Our target is the anti-sigma factor antagonist from an Armatimonadota bacterium, possibly one domain of it.

Target sequence: MAEAWRVSRLQIEVKYQDNIPIIAASGECDLITSRKLKETIDNLIATGHCKIIFDFTNMTYIDSSGFRTLLDAKKKTSLKGGDIVLVSPSSPVERVYKLLHLDELIVRTDEVESAVQKLETLSCS

Starting binder, the first parent: SSSLEEDERRLRRLIREFFRGEPGPGWPERYREVFRRVIERYSARSRPAAKERIYEIFQEVLN

Computed backbone of the complex, before any changes:
Amino acid sequence: MAEAWRVSRLQIEVKYQDNIPIIAASGECDLITSRKLKETIDNLIATGHCKIIFDFTNMTYIDSSGFRTLLDAKKKTSLKGGDIVLVSPSSPVERVYKLLHLDELIVRTDEVESAVQKLETLSCS
Amino acid sequence: SSSLEEDERRLRRLIREFFRGEPGPGWPERYREVFRRVIERYSARSRPAAKERIYEIFQEVLN
Repeated sequence: MAEAWRVSRLQIEVKYQDNIPIIAASGECDLITSRKLKETIDNLIATGHCKIIFDFTNMTYIDSSGFRTLLDAKKKTSLKGGDIVLVSPSSPVERVYKLLHLDELIVRTDEVESAVQKLETLSCS
Repeated sequence: SSSLEEDERRLRRLIREFFRGEPGPGWPERYREVFRRVIERYSARSRPAAKERIYEIFQEVLN
């Protein structure tokens, strides 16, 4: 069986900085692969995290399902007194983010360290 | 319909067009203009309410 087509076109690594989870995603986020991202988010929230950084620096493609997943994560974390931050300095994701004017809805930073600093002062309820 | 109601309908259509791969000529300028009008109309009362309404519109379209 061909490994390339069986391997998800979206790779996810979860890292932590100052006890804040960072979802580093690379590749393509679409209807099928966004399910993996949603499962990762839901697991983090279920284990008590309300502050999540999305590092999409290496994301090469994102569609409506990917942005819906981000907006759902924003809602879920905000209900617990937290927030999300998008790290996307130079990628197709940033192009869509700017084009859609999502800066009114989702905080974005150029670097993970800045995202951590923005989230550190929030307290989960 | 009111101009706000018309602008919200246009905003939903423009978001749908983008994600369906059918944005057409001049899409970025048309989107920027409509988005600005919607957010400014709500911001006259409350900036947080404006952001919440834009969020709701995206959720409705991307559902």

Everything that follows, structures and binding effects alike, is computed from models; none of it has been measured.

## Candidate 1: Lys51→Arg

The first candidate carries Lys51→Arg, on the binder's third helix, and its computed binding goes up. In the parent, Lys51 lies against the target's Glu104. Arginine keeps the positive charge beside that acid, and its side chain now hydrogen-bonds to the backbone of Glu104. Elsewhere, the binder's Glu52 forms a salt bridge with the target's Lys75. Arginine's greater capacity for hydrogen bonding probably helps, though the Glu52 change may contribute too. Arg51 is carried forward.

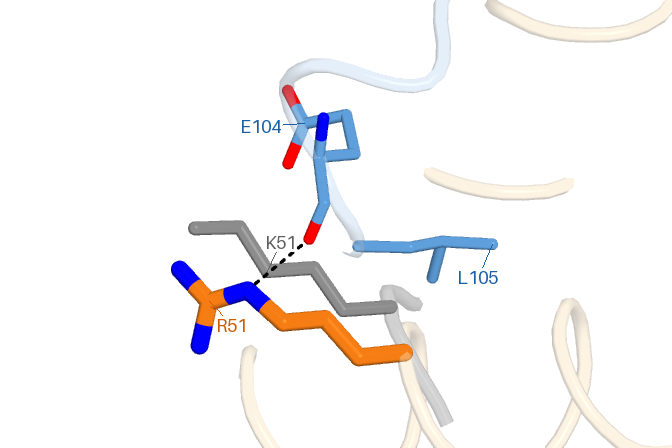
Lys51→Arg, with the old side chain in gray, the new one in orange and the target's Glu104 and Leu105 in blue. Here and below, any dashes link polar atoms that lie close in one sampled model; the discussion ignores those that don't recur across predictions.

## Candidate 2: Tyr55→Leu

Next comes Tyr55→Leu, one turn further along the same helix. This substitution is computed to be strongly favorable, a large step up from the parent. Tyr55 rests on the target's Leu71 and Lys75 and hydrogen-bonds to Asp72. Leucine keeps the two packing contacts and gives up the hydrogen bond. Two contacts elsewhere go as well: the binder's Trp27 with Leu99, and its Leu62 with Ser64. So the gain comes despite a shorter contact list. One plausible reading is that a smaller, purely nonpolar side chain suits the ground beside Leu71 better. Leu55 joins the parent.

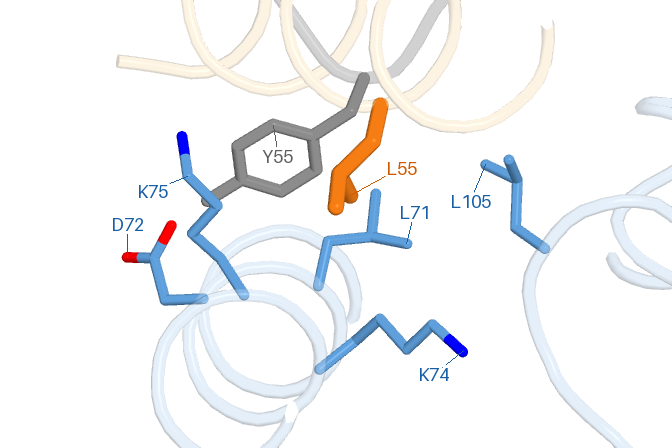
Tyr55→Leu, drawn with the target's Leu71, Asp72, Lys74, Lys75 and Leu105.

## Candidate 3: Asn63→Gln

Now we move to the binder's last residue, in the loop after helix 3, with Asn63→Gln. The modelled interface is essentially unchanged. Asn63 only grazes the target's Arg68, and so does glutamine. The two side chains are alike in polarity and differ mainly in length, so with so little contact at stake, a flat result is unsurprising. The parent keeps Asn63.

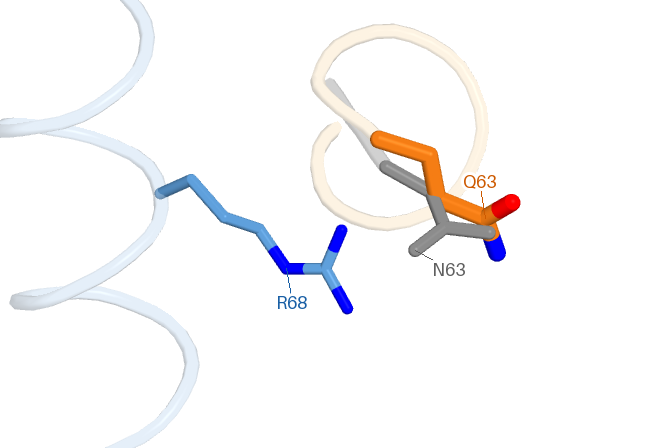
Asn63→Gln, drawn with the target's Arg68.

## Candidate 4: Gln59→Leu

Back on helix 3, one turn beyond Leu55, the substitution is Gln59→Leu. The candidate is superior to its parent by the score, a plain gain. Gln59 makes a hydrogen bond to the target's Asp72. Leucine cannot, but it packs against Arg68, Leu71, Asp72 and Lys75. Here a broad nonpolar contact seems to be worth more than one polar bond, perhaps because Leu71 and the carbon-rich parts of its neighbours offer a surface for it. Leu59 is carried forward, alongside Arg51 and Leu55.

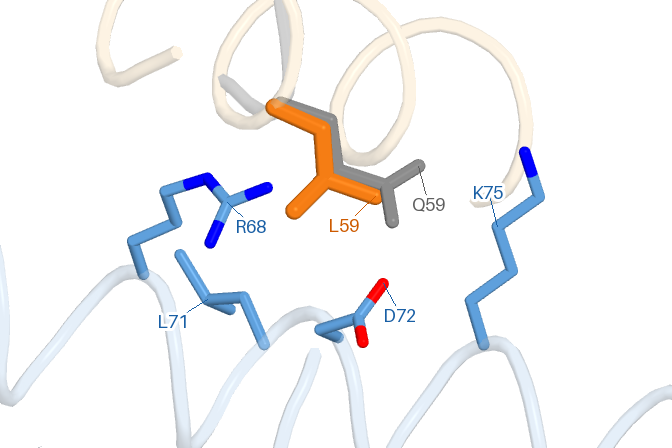
Gln59→Leu, drawn with the target's Arg68, Leu71, Asp72 and Lys75.

## Candidate 5: Asn63→Lys

The terminal position returns with Asn63→Lys, and computed binding holds level. Lysine, like asparagine, makes only marginal contact with Arg68. It also places a second positive charge in that neighbourhood, which could be unhelpful in principle, yet no clear penalty appears. A loose chain end may simply leave the charge room to stay away. Asn63 stays.

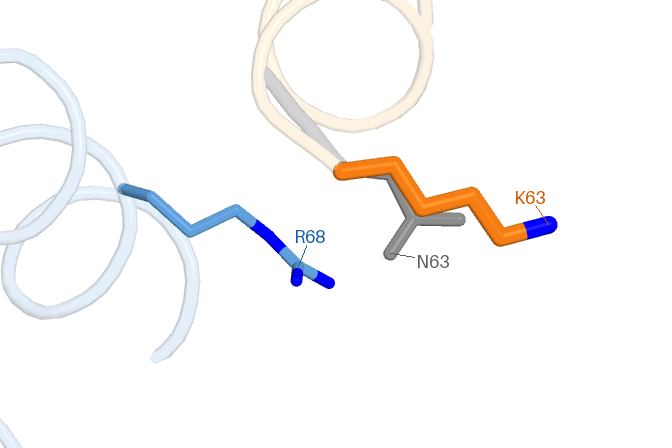
Asn63→Lys, drawn with the target's Arg68.

## Candidate 6: Leu62→Gly

Just before that end, on helix 3, sits Leu62, and the substitution is Leu62→Gly. This candidate is predicted to bind far more weakly. Leu62 packs against the target's Arg68; glycine, with no side chain, hardly reaches it. The binder's Phe19 also loses its contacts with Phe67 and Leu100. Some contacts appear: a hydrogen bond from the backbone of Phe19 to Ser64, Pro28 against Leu99, and a Glu52 salt bridge with Lys75. They do not make up the difference. Loss of nonpolar bulk is the likely cause, and glycine's flexibility may also unsettle the helix. The parent is unchanged.

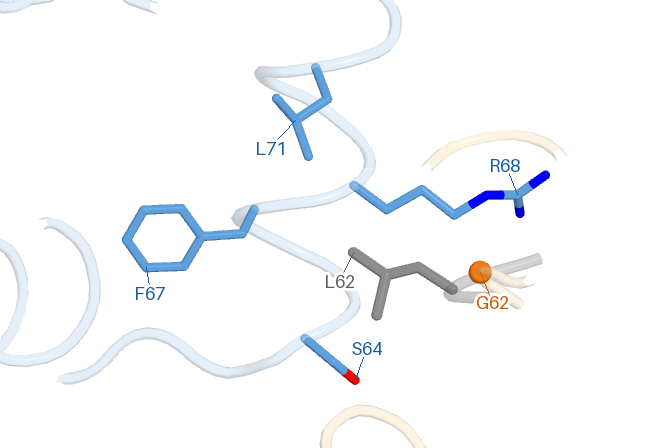
Leu62→Gly, drawn with the target's Ser64, Phe67, Arg68 and Leu71.

## Candidate 7: Arg32→Lys

On helix 2, the substitution is Arg32→Lys, and by the score it is on a par with the parent. Arg32 lies against His101, in a loop of the target, and lysine does the same. Both are long and positively charged, so the exchange appears to preserve what matters here. Arg32 remains.

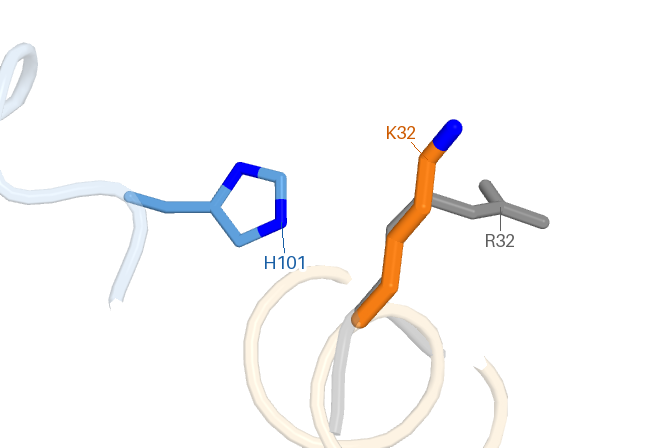
Arg32→Lys, drawn with the target's His101.

## Candidate 8: Asn63→Tyr

A third substitution at the chain end is Asn63→Tyr. It is computed to be neither favorable nor unfavorable. This time the contacts do change: tyrosine packs on Arg68, where asparagine merely brushes it, and the backbone of the binder's Leu62 gains a hydrogen bond to the same arginine. The added contact brings no visible benefit, and the contacts alone do not say why. Asn63 is kept.

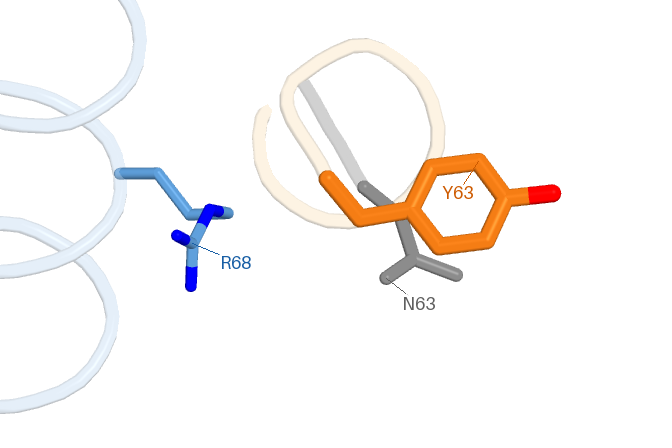
Asn63→Tyr, drawn with the target's Arg68.

## Candidate 9: Phe19→Gln

We turn to helix 1 with Phe19→Gln, and the modelled interface neither improves nor deteriorates noticeably. Phe19 touches Ser64, Phe67, Val96 and Leu100 of the target, whereas glutamine keeps only Ser64. On paper that is a sizeable loss of nonpolar contact. Three gains may offset it: Pro28 against Leu99, a Glu52 salt bridge with Lys75, and a hydrogen bond from the backbone of Leu62 to Arg68. Phe19 stays in the parent.

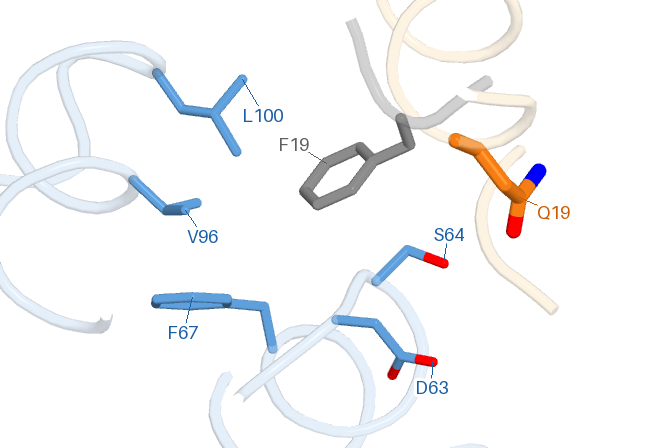
Phe19→Gln, drawn with the target's Asp63, Ser64, Phe67, Val96 and Leu100.

## Candidate 10: Leu59→Glu

Position 59 comes up again with Leu59→Glu, and computed binding goes down sharply. Leu59 packs against Arg68, Leu71, Asp72 and Lys75. Glutamate keeps only the packing on Lys75 and brings its negative charge close to that of Asp72. The salt bridge between the binder's Arg51 and the target's Glu104 disappears too. Repulsion between like charges, together with lost nonpolar contact, is a reasonable explanation. Leu59 stays.

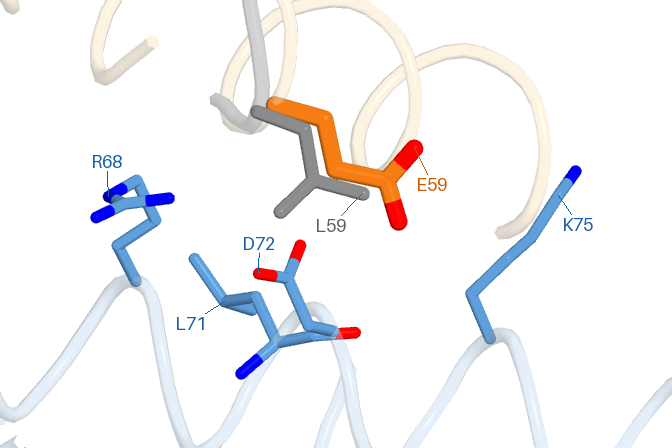
Leu59→Glu, drawn with the target's Arg68, Leu71, Asp72 and Lys75.

## Candidate 11: Leu62→Tyr

With Leu62→Tyr, the candidate is far inferior to the parent by the score. The contact list would not suggest it. Tyrosine still packs on Arg68, adds Ser64, and its backbone hydrogen-bonds to Arg68, while Glu52 pairs with Lys75. A larger, aromatic side chain may fit poorly here, but the listed contacts do not show the cost. Leu62 remains.

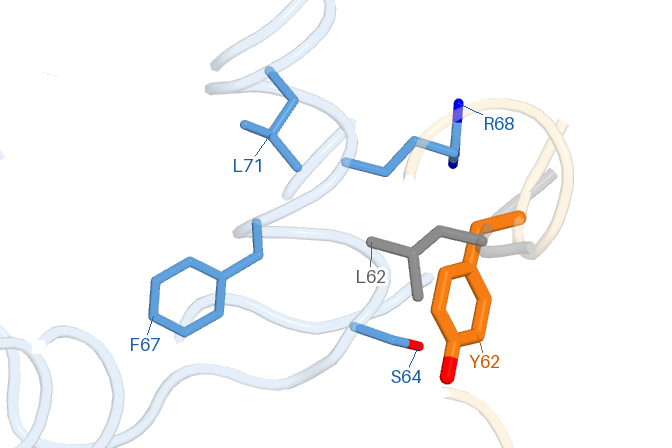
Leu62→Tyr, drawn with the target's Ser64, Phe67, Arg68 and Leu71.

## Candidate 12: Ile54→Met

Ile54→Met, on helix 3, leaves predicted binding about where it was. Isoleucine and methionine both pack on the target's Leu105, and both are nonpolar and similar in size, which probably accounts for the tie. Around them, the Arg51 salt bridge with Glu104 is lost and a hydrogen bond from the backbone of Leu62 to Arg68 is gained. Ile54 is retained.

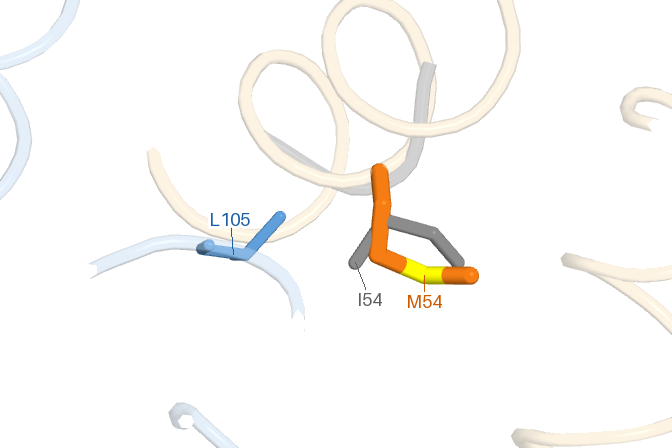
Ile54→Met, drawn with the target's Leu105.

## Candidate 13: Leu55→Phe

Leu55→Phe puts an aromatic ring back at position 55, and the modelled interface deteriorates badly. Leu55 packs on Leu71, Lys74, Lys75 and Leu105; phenylalanine keeps the first three and loses Leu105. Contacts also vanish elsewhere: Arg32 with His101, Ile39 with Glu104, and Leu59 with Lys75. Since tyrosine was also inferior to leucine here, a bulky ring seems ill suited to this spot. The parent keeps Leu55.

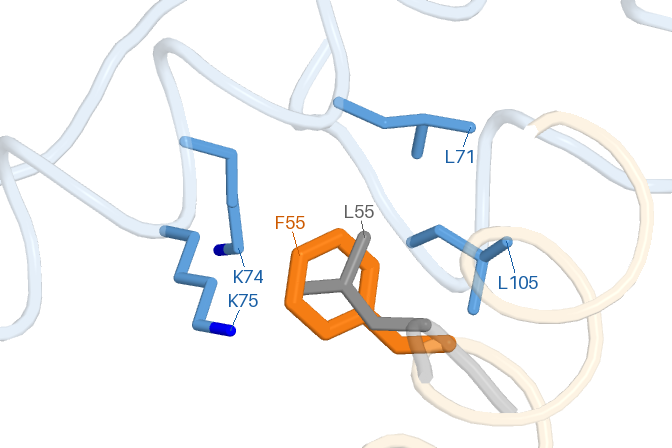
Leu55→Phe, drawn with the target's Leu71, Lys74, Lys75 and Leu105.

## Candidate 14: Leu62→His

Leu62→His is computed to be unfavorable, by a plain margin. Histidine barely meets Arg68, where leucine packs against it, and a new Glu52 salt bridge with Lys75 does not compensate. Replacing a nonpolar side chain with a polar one probably weakens this edge of the interface. Leu62 stays.

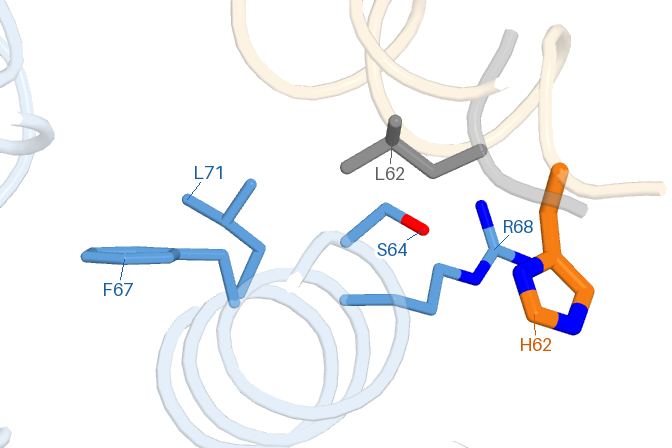
Leu62→His, drawn with the target's Ser64, Phe67, Arg68 and Leu71.

## Candidate 15: Ile39→Val

On helix 2, Ile39→Val gives no meaningful change in computed binding. Either side chain packs against Glu104, and valine is only slightly smaller. The Arg51 salt bridge with Glu104 drops out, again without a clear cost. Ile39 is kept.

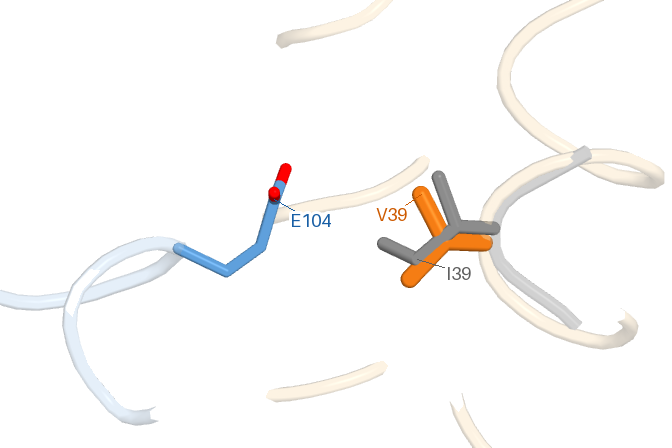
Ile39→Val, drawn with the target's Glu104.

## Candidate 16: Leu59→Phe

Finally, Leu59→Phe is predicted to bind more weakly than the parent, by a plain margin. Phenylalanine still packs on Leu71, Asp72 and Lys75 but loses Arg68. The binder's Phe19 gains Asp63, while Arg51 loses its salt bridge with Glu104. Being nonpolar is evidently not enough; the ring's size or shape may be the difficulty. The parent stands.

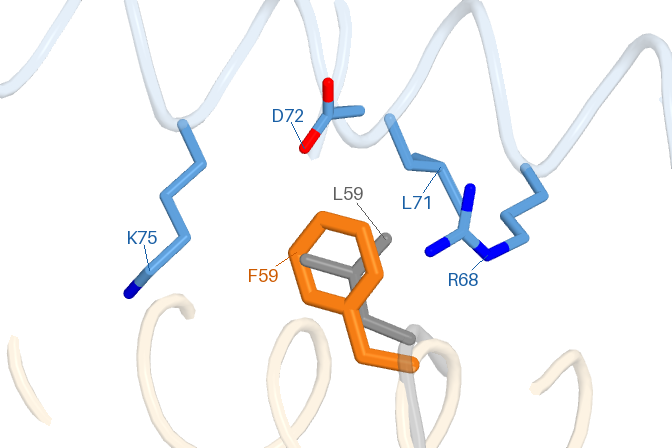
Leu59→Phe, drawn with the target's Arg68, Leu71, Asp72 and Lys75.

## Where the parent ends up

The overall best carries Lys51→Arg, Tyr55→Leu and Gln59→Leu, and is predicted to bind far more tightly than the starting binder.

Final binder: SSSLEEDERRLRRLIREFFRGEPGPGWPERYREVFRRVIERYSARSRPAARERILEIFLEVLN

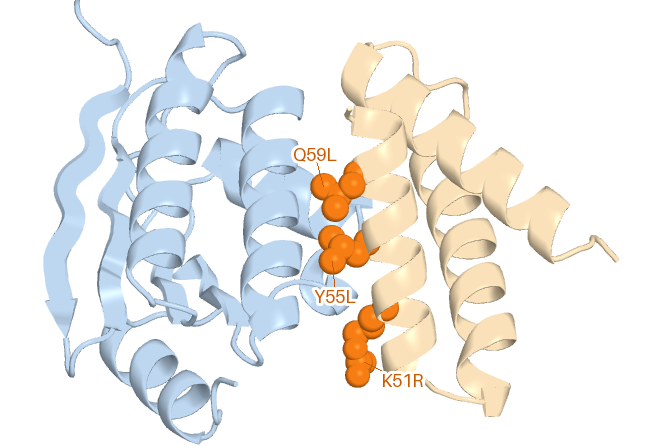
The whole final complex, with the target in pale blue, the binder in pale orange and the side chains that differ from the start as orange spheres.

## What this target wants from a binder

The predictions favor a third helix that lays leucines along the target's Arg68, Leu71, Asp72 and Lys75. At 55, leucine outranks both tyrosine and phenylalanine. At 59, it outranks glutamine, phenylalanine and, most clearly, glutamate, so avoid negative charge beside Asp72. At 62, glycine, histidine and tyrosine all fall short of leucine: keep it, even though the contacts do not fully explain why.

Near Glu104, a positive charge suits position 51, with arginine preferred over lysine. Its salt bridge is not decisive by itself, since it vanishes in some candidates that hold level. Nor does a Glu52 salt bridge with Lys75 guarantee a gain; it also appears in candidates that do much worse.

Other places are forgiving. Position 63 accepts every substitution tried, 32 accepts either positive residue, and 39 and 54 tolerate a similar nonpolar side chain. Phe19 can become glutamine without clear change, so its many contacts overstate its importance. Phe18, Tyr31, Phe35 and Phe58 also line the modelled interface, around Leu100 and its neighbours, but they are untested here; keeping them is caution, not a demonstrated need.